Side-chain swaps in a nanobody against hypoxanthine-guanine phosphoribosyltransferase

The target, from Candidatus Hepatoplasma crinochetorum: MGTENNYLLKTIKTDQEINKAVSNLAKILNNRFNNEKVVFIIIMKGGLYLGLDLARKCKFDIAFDFIYSNSYYLNKKLNKPKITYKKTIDLKNENIIIIDDLIDSGETIFKIIKILKKQKPLSISVIALYNKRRNNEFLKDIKKYICFSEIPPGFLLGYGLDYDEKYRNLNYLGIIKSNNIKE

The starting nanobody: QVQLQESGGGLVQAGGSLRLSCAASGGSLGDYIMAWFRQAPGKAREFAAGITGTGSIIDYEDSVKGRFTISRDNAKNTMYLQMNSLKPEDTAVYYCAAQDASLPYSLDDEEFYTYWGKGTQVTVSS

Structure prediction before any mutation:
Amino acid sequence: MGTENNYLLKTIKTDQEINKAVSNLAKILNNRFNNEKVVFIIIMKGGLYLGLDLARKCKFDIAFDFIYSNSYYLNKKLNKPKITYKKTIDLKNENIIIIDDLIDSGETIFKIIKILKKQKPLSISVIALYNKRRNNEFLKDIKKYICFSEIPPGFLLGYGLDYDEKYRNLNYLGIIKSNNIKE
Amino acid sequence: QVQLQESGGGLVQAGGSLRLSCAASGGSLGDYIMAWFRQAPGKAREFAAGITGTGSIIDYEDSVKGRFTISRDNAKNTMYLQMNSLKPEDTAVYYCAAQDASLPYSLDDEEFYTYWGKGTQVTVSS
Repeated sequence: MGTENNYLLKTIKTDQEINKAVSNLAKILNNRFNNEKVVFIIIMKGGLYLGLDLARKCKFDIAFDFIYSNSYYLNKKLNKPKITYKKTIDLKNENIIIIDDLIDSGETIFKIIKILKKQKPLSISVIALYNKRRNNEFLKDIKKYICFSEIPPGFLLGYGLDYDEKYRNLNYLGIIKSNNIKE
Repeated sequence: QVQLQESGGGLVQAGGSLRLSCAASGGSLGDYIMAWFRQAPGKAREFAAGITGTGSIIDYEDSVKGRFTISRDNAKNTMYLQMNSLKPEDTAVYYCAAQDASLPYSLDDEEFYTYWGKGTQVTVSS
């Protein structure tokens, strides 16, 4: 009985809609960082697709580094997410863009920002597909660029978002309704 | 093209309240991300409050948080800023701004807003 998962998966942002949003955001970044170097800090693994697709549309120099954040366990949010960062690029006086899939409380990104600030970067900004919170106290002083302002409630997957390491490679953003949870 | 008109500004004593309105025409407000920006004399324009098309996301600048409330009434095609416990440092020209909700956004970054009102003066006396 595998059909229940398939019937409840609904596409909410198509490949074309994602491509349009990423292209528009790249235009803004190209104007802002013209002739500058930027370091993309990709929050793994959810931020991978957005980060790479965006970088391929940008016209300024981009270097990459990666931070792993374990914000979920068995599809439930952890109270204290673990952050793994093995620096490969010196961030002193660099423009930094942190790229994640979703902003929830913003606490994890805030902790990452504190870690990165120790290297005295020139600037730090955040990019995400969606911001889930009505108010985001942890990121109030940080420039945020968000691809989509309206997404229906539910469990999101695709375009880097997973369920048990499945569905990350869907080229669209989908939603599973609560009916997928056992009856 | 959406056009924006602010109203409700004026002179008020410190500790008082004002409610600003931003009426939209030429478009449905629900299709737009909206914000209030303010510019004090001799200073750069700064973000005060912002709200997404359905109101699902709201953000405030720290100095107004807890005192100002942004809201929208899409049936009246109007955005509001309720300003309570006003202080002399709130004296500024207040502008409403709008951006197409289908585009990427940054609520507190004026470069992301295409449509702007002409502004309304708020003066808070001691």

The site on the target spans a helix (A21 to I28), a strand (K144 to I146) and loops that include Y130 to E137, K140, K143 and C147 to E150. Both chains are numbered sequentially, so nanobody positions follow no antibody scheme. Nothing here was measured: all structures and effects on binding are a model's predictions. Every swap is in the nanobody, and each mutant is built on and compared with the best design so far.

What does L103→A, in CDR3, do? Result: It scores far below the starting design. The leucine rests against N24 of the target helix, and with alanine the model finds no reliable binding arrangement. A methyl group may be too short to support this part of the loop.

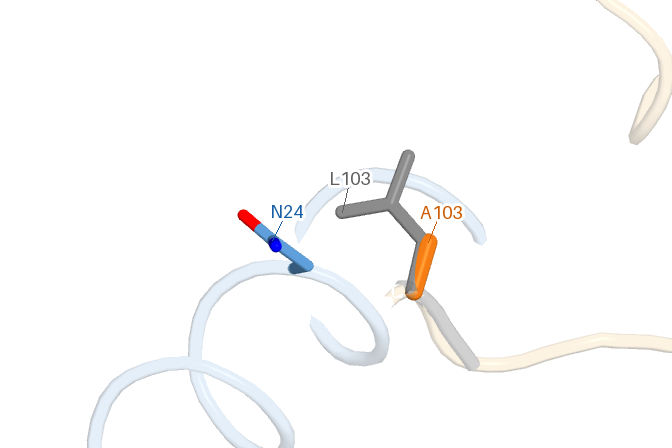
L103→A beside target N24, with the old side chain in gray, the new one in orange and the target in blue. Here and below, any dashes link polar atoms that lie close in one sampled model; the description keeps to bonds found in a majority of the models.

How does T54→K/A101→M, spanning CDR2 and CDR3, fare? Result: The calculation disfavors it. T54 lies against target E150 and hydrogen-bonds to it, while the backbone of A101 bonds to target S149. The mutant cannot be placed with confidence. Lysine might seem a natural partner for glutamate, but it gives up threonine's short-reach hydroxyl; either swap could be responsible.

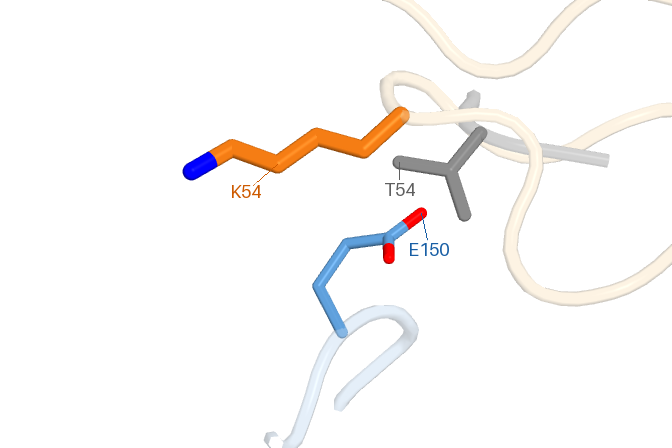
T54→K beside target E150.

What about I33→V in CDR1 together with I57→F in CDR2? Result: This mutant scores below the starting design. I33 touches target S149 and I57 touches target N131. Shrinking one and enlarging the other leaves the binding geometry uncertain, and their effects cannot be separated.

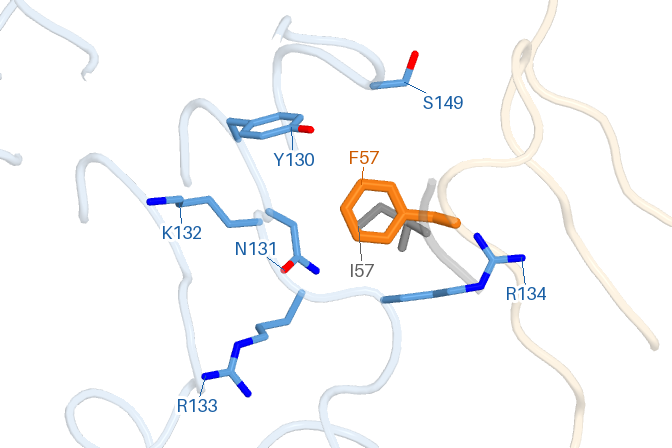
I57→F with target Y130 to R134 and S149.

How does the CDR3 swap L107→F compare? Result: It is favored by the calculation and becomes the best design so far. Neither leucine nor phenylalanine touches the target consistently, so direct contacts do not explain the gain. The ring may help shape the loop.

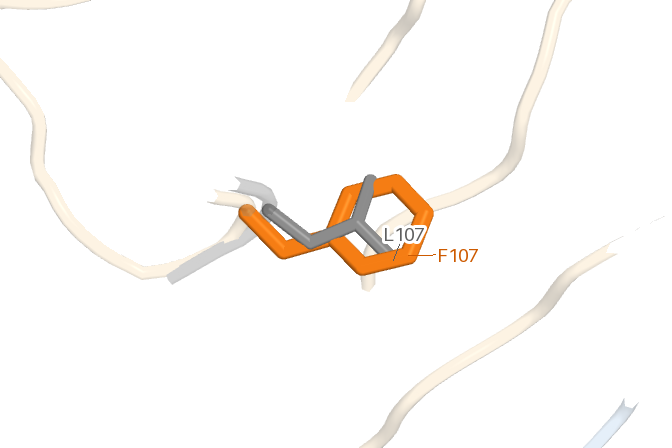
L107→F, with no target residue near enough to draw.

What happens with P104→Y, also in CDR3? Result: The calculation strongly disfavors it. The proline nestles against target A21, N24, L25 and C147, and no dependable pose emerges with tyrosine. A compact ring that also restrains the backbone probably fits this spot better than a large, rotating side chain.

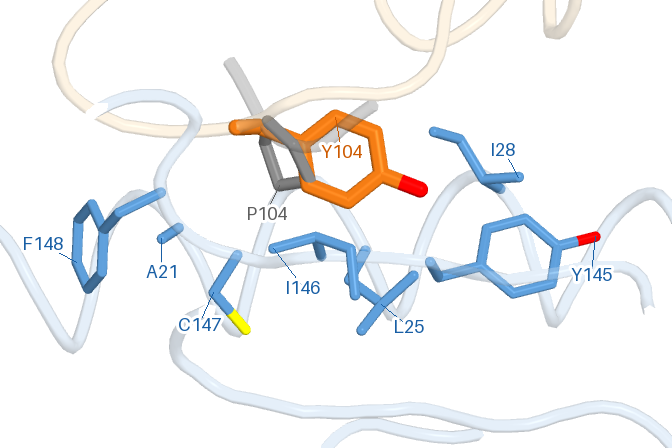
P104→Y among target A21, L25, I28 and Y145 to F148.

Where does I57→N/S106→P, in CDR2 and CDR3, land? Result: It scores far below the best design so far. In that design, I57 leans on target R133, while S106 hydrogen-bonds to the backbone of target K144 and touches Y145. The mutant's placement is unreliable. Proline lacks both a hydroxyl and a backbone NH, which could matter beside a strand, though asparagine may contribute too.

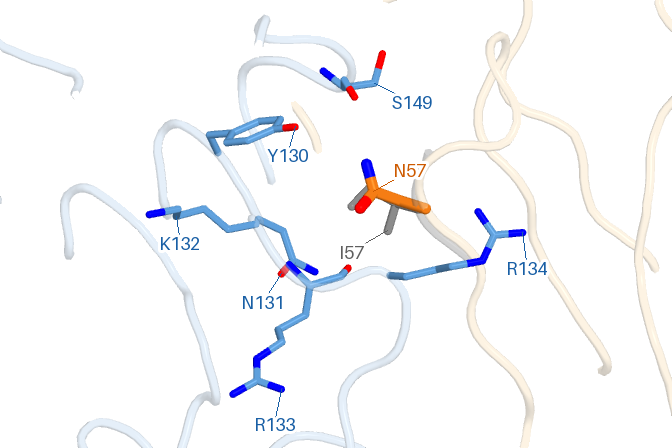
I57→N, overlaid on the earlier design's pose, with target Y130 to R134 and S149.

What is the effect of Y105→R in CDR3? Result: It is heavily disfavored by the calculation. Y105 forms a backbone-to-backbone hydrogen bond with target I146 and lies against I146 and S149. Arginine could make the same backbone bond in principle, yet the model settles on no clear pose. This suggests that the aromatic side chain helps seat the loop.

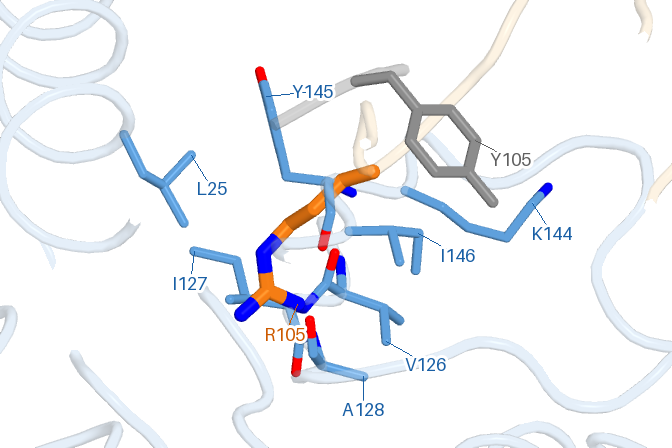
Y105→R, overlaid on the earlier design's pose, with target L25, V126 to A128 and K144 to I146.

And if the swaps are I57→D/Y105→R? Result: The pair scores far below the best design so far. It replaces the residues lying on target R133 and I146, and the arrangement is uncertain. Aspartate could complement the target's basic loop, but it does not rescue Y105→R, which is already costly alone.

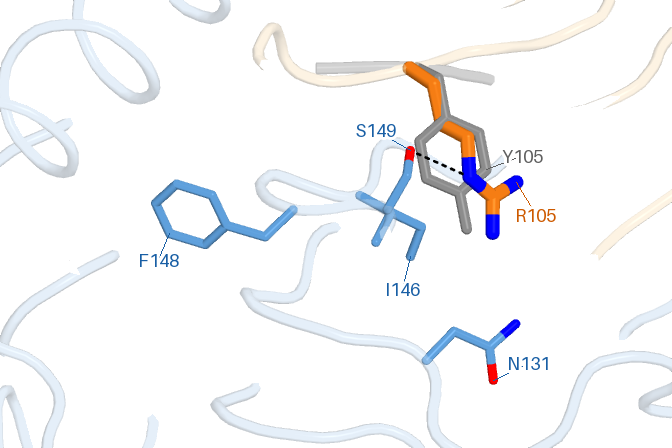
Y105→R with target N131, I146, F148 and S149.

How does G53→K in CDR2 perform? Result: The calculation disfavors it. The glycine only grazes target E150, whereas the lysine lies against it and bonds to it through the backbone. Nanobody I57 also picks up target N131. These added contacts do not explain the drop; perhaps the turn needs glycine's backbone freedom.

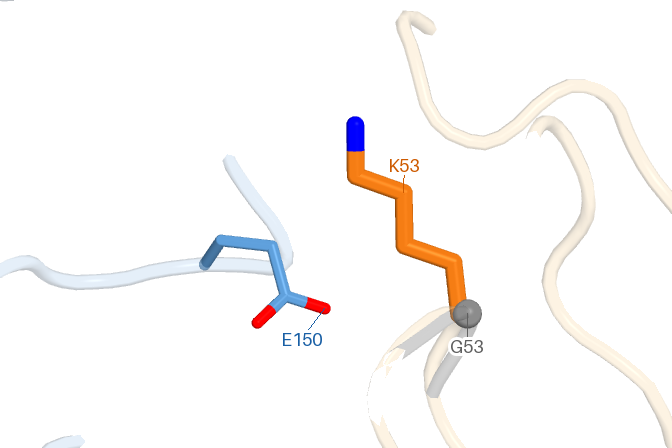
G53→K beside target E150.

What does A101→I do in CDR3? Result: It scores about level with the best design so far and is not carried forward. The backbone bond to target S149 fades to a slight touch, and framework D62 loses its salt bridge to target K140. Meanwhile, nanobody S102 and L103 reach target K20, and D108 pairs with target K143. Gains and losses appear to cancel.

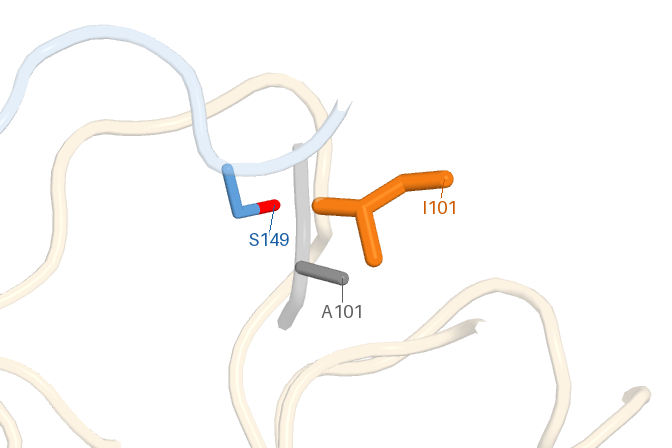
A101→I beside target S149.

How do the neighboring CDR2 swaps I57→K/I58→F fare? Result: The mutant scores above the best design so far and takes its place. Where I57 touched target R133, K57 hydrogen-bonds to Y130 and stretches along K132, R133 and R134. F58 keeps the backbone pairing and packing with target R134 and adds N135. Nanobody D109 gains a bond to target Y145, although I33 leaves S149, and T54 and G55 lose backbone bonds to E150 and R134. Broader coverage of the target loop may outweigh those losses and the nearby like charges, but neither swap can be credited alone.

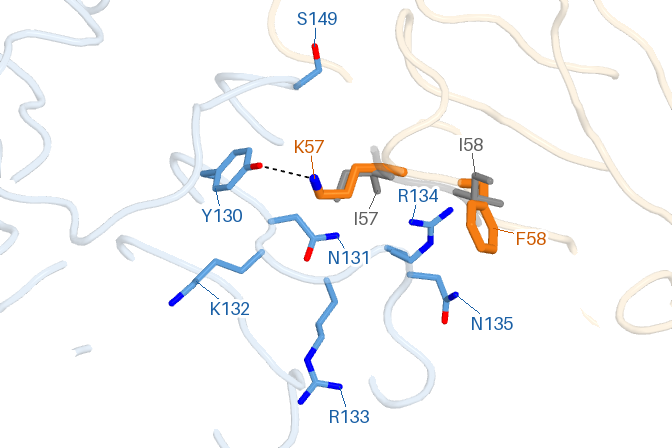
I57→K/I58→F with target Y130 to N135 and S149.

What follows from D59→S, at the end of CDR2? Result: The calculation rates it about the same, and D59 stays. The aspartate only brushes target K144 in this design, and serine makes no lasting contact, so there seems to be little to lose.

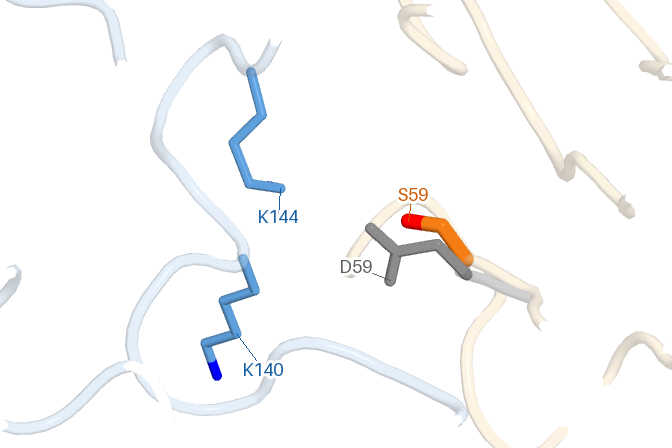
D59→S near target K140 and K144.

How does the CDR3 mutant L103→K/P104→L compare? Result: It is strongly disfavored by the calculation. Both original residues sit on the target helix, L103 at N24 and P104 at A21, N24 and L25, with C147 alongside. No trustworthy pose remains. The blame cannot be divided, but the outcome agrees with the earlier single swaps at both positions.

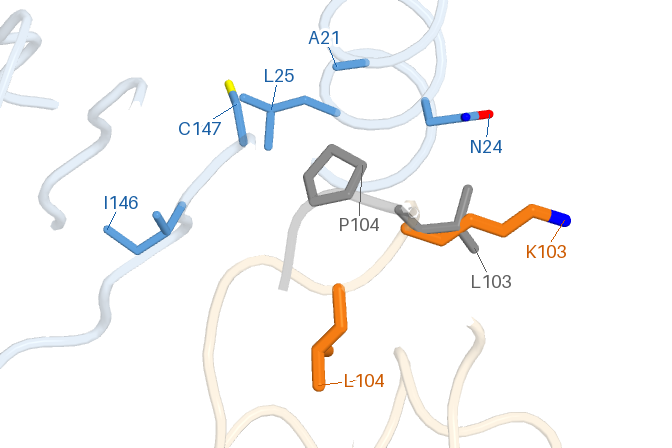
L103→K/P104→L, overlaid on the earlier design's pose, with target A21, N24, L25, I146 and C147.

What about D108→E/F112→L, further along CDR3? Result: This mutant scores far above the best design so far and replaces it. Neither old residue holds a steady contact at this stage. E108, one carbon longer than aspartate, lies against target K143 and forms both a salt bridge with K144 and a hydrogen bond to its backbone. L112 settles on target I28 and Y145, a patch F112 touched in the starting design, and nanobody D109 now packs against Y145 as well. Nanobody T52 leaves target S149 and K65 loses a salt bridge to target E137, but D62 is no longer close to the like charge of target D141. Longer acidic reach and a better nonpolar fit are both plausible contributors.

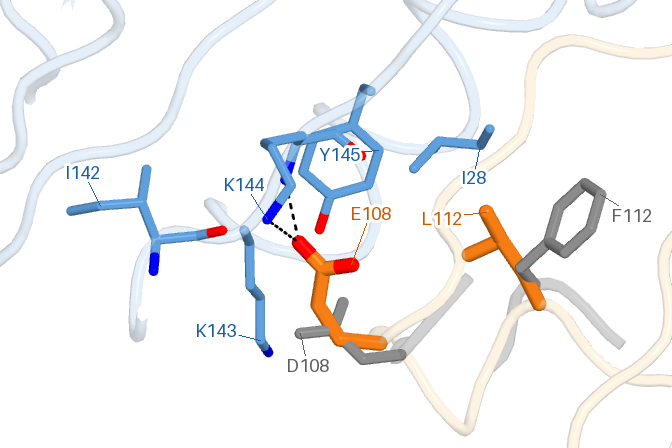
D108→E/F112→L with target I28 and I142 to Y145.

What happens with K57→Y/S106→D, in CDR2 and CDR3? Result: It scores far below the best design so far. Y57 still touches target R133 and R134 but loses Y130 and K132. D106 lies against target K144 and Y145 without serine's bond to the K144 backbone, consistent with trading a hydrogen-bond donor for an acceptor. Nanobody F58 and E108 also lose their bonds to the target backbone. New contacts, including a salt bridge from nanobody D109 to target K143, evidently do not compensate.

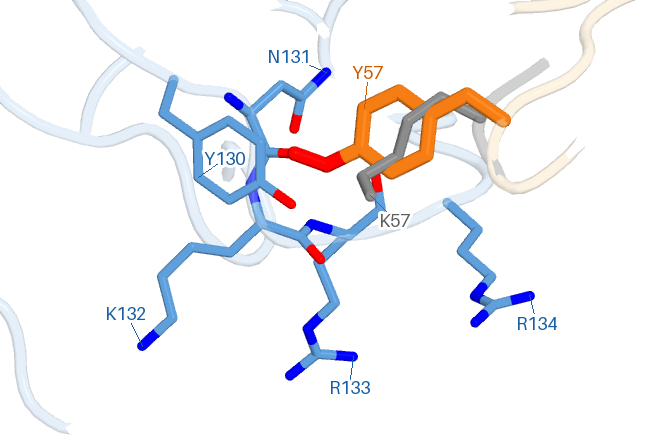
K57→Y with target Y130 to R134.

Where does the CDR3 pair Y105→R/F107→G land? Result: The calculation disfavors it by a wide margin. Y105 lies on target I146 and S149, while F107 only skims K144, and without the two rings the model cannot place the nanobody reliably. Since Y105→R was very costly alone, this says little about glycine at 107.

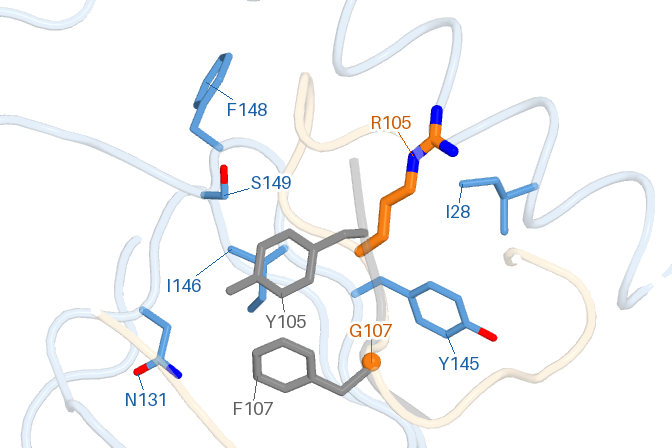
Y105→R/F107→G, overlaid on the earlier design's pose, with target I28, N131, Y145, I146, F148 and S149.

The best design overall carries I57→K/I58→F/L107→F/D108→E/F112→L. It scores far above the start, and its interface is predicted with confidence.

Its sequence: QVQLQESGGGLVQAGGSLRLSCAASGGSLGDYIMAWFRQAPGKAREFAAGITGTGSKFDYEDSVKGRFTISRDNAKNTMYLQMNSLKPEDTAVYYCAAQDASLPYSFEDEELYTYWGKGTQVTVSS

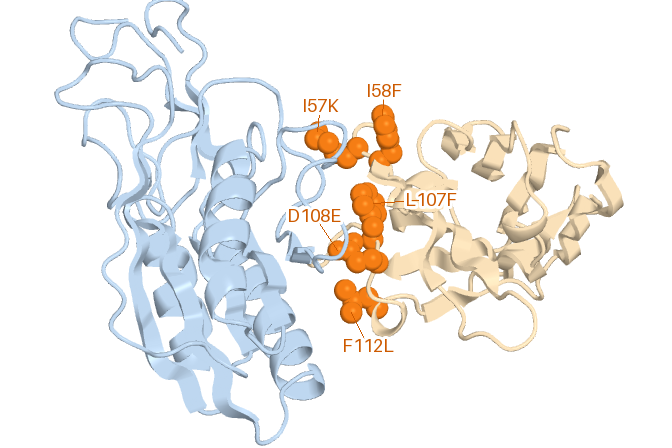
The whole final complex, with the target in pale blue, the nanobody in pale orange and the changed side chains as orange spheres.

The predictions favor a binder whose CDR3 spans the target's helix and strand. That means compact P104 against the helix with L103 kept beside it, aromatic Y105 on target I146, and a small hydrogen-bond donor at 106 facing the K144 backbone. They also favor phenylalanine at 107, for reasons the contacts leave open, and the combination of glutamate at 108, reaching target K143 and K144, with leucine at 112 on target I28 and Y145.

In CDR2, the favored arrangement keeps G53, sets the hydroxyl-bearing T54 and S56 against target E150, and lays K57 and F58 along the target's Y130 to N135 loop. Nanobody D59 and D62 pair with target K144 and K140 in the final model, although 59, like 101, tolerated the one single swap tried. The predictions argue against shrinking 103, enlarging 104, putting arginine at 105, or adding a charge simply because its opposite is nearby, especially at the expense of bonds to the target's backbone.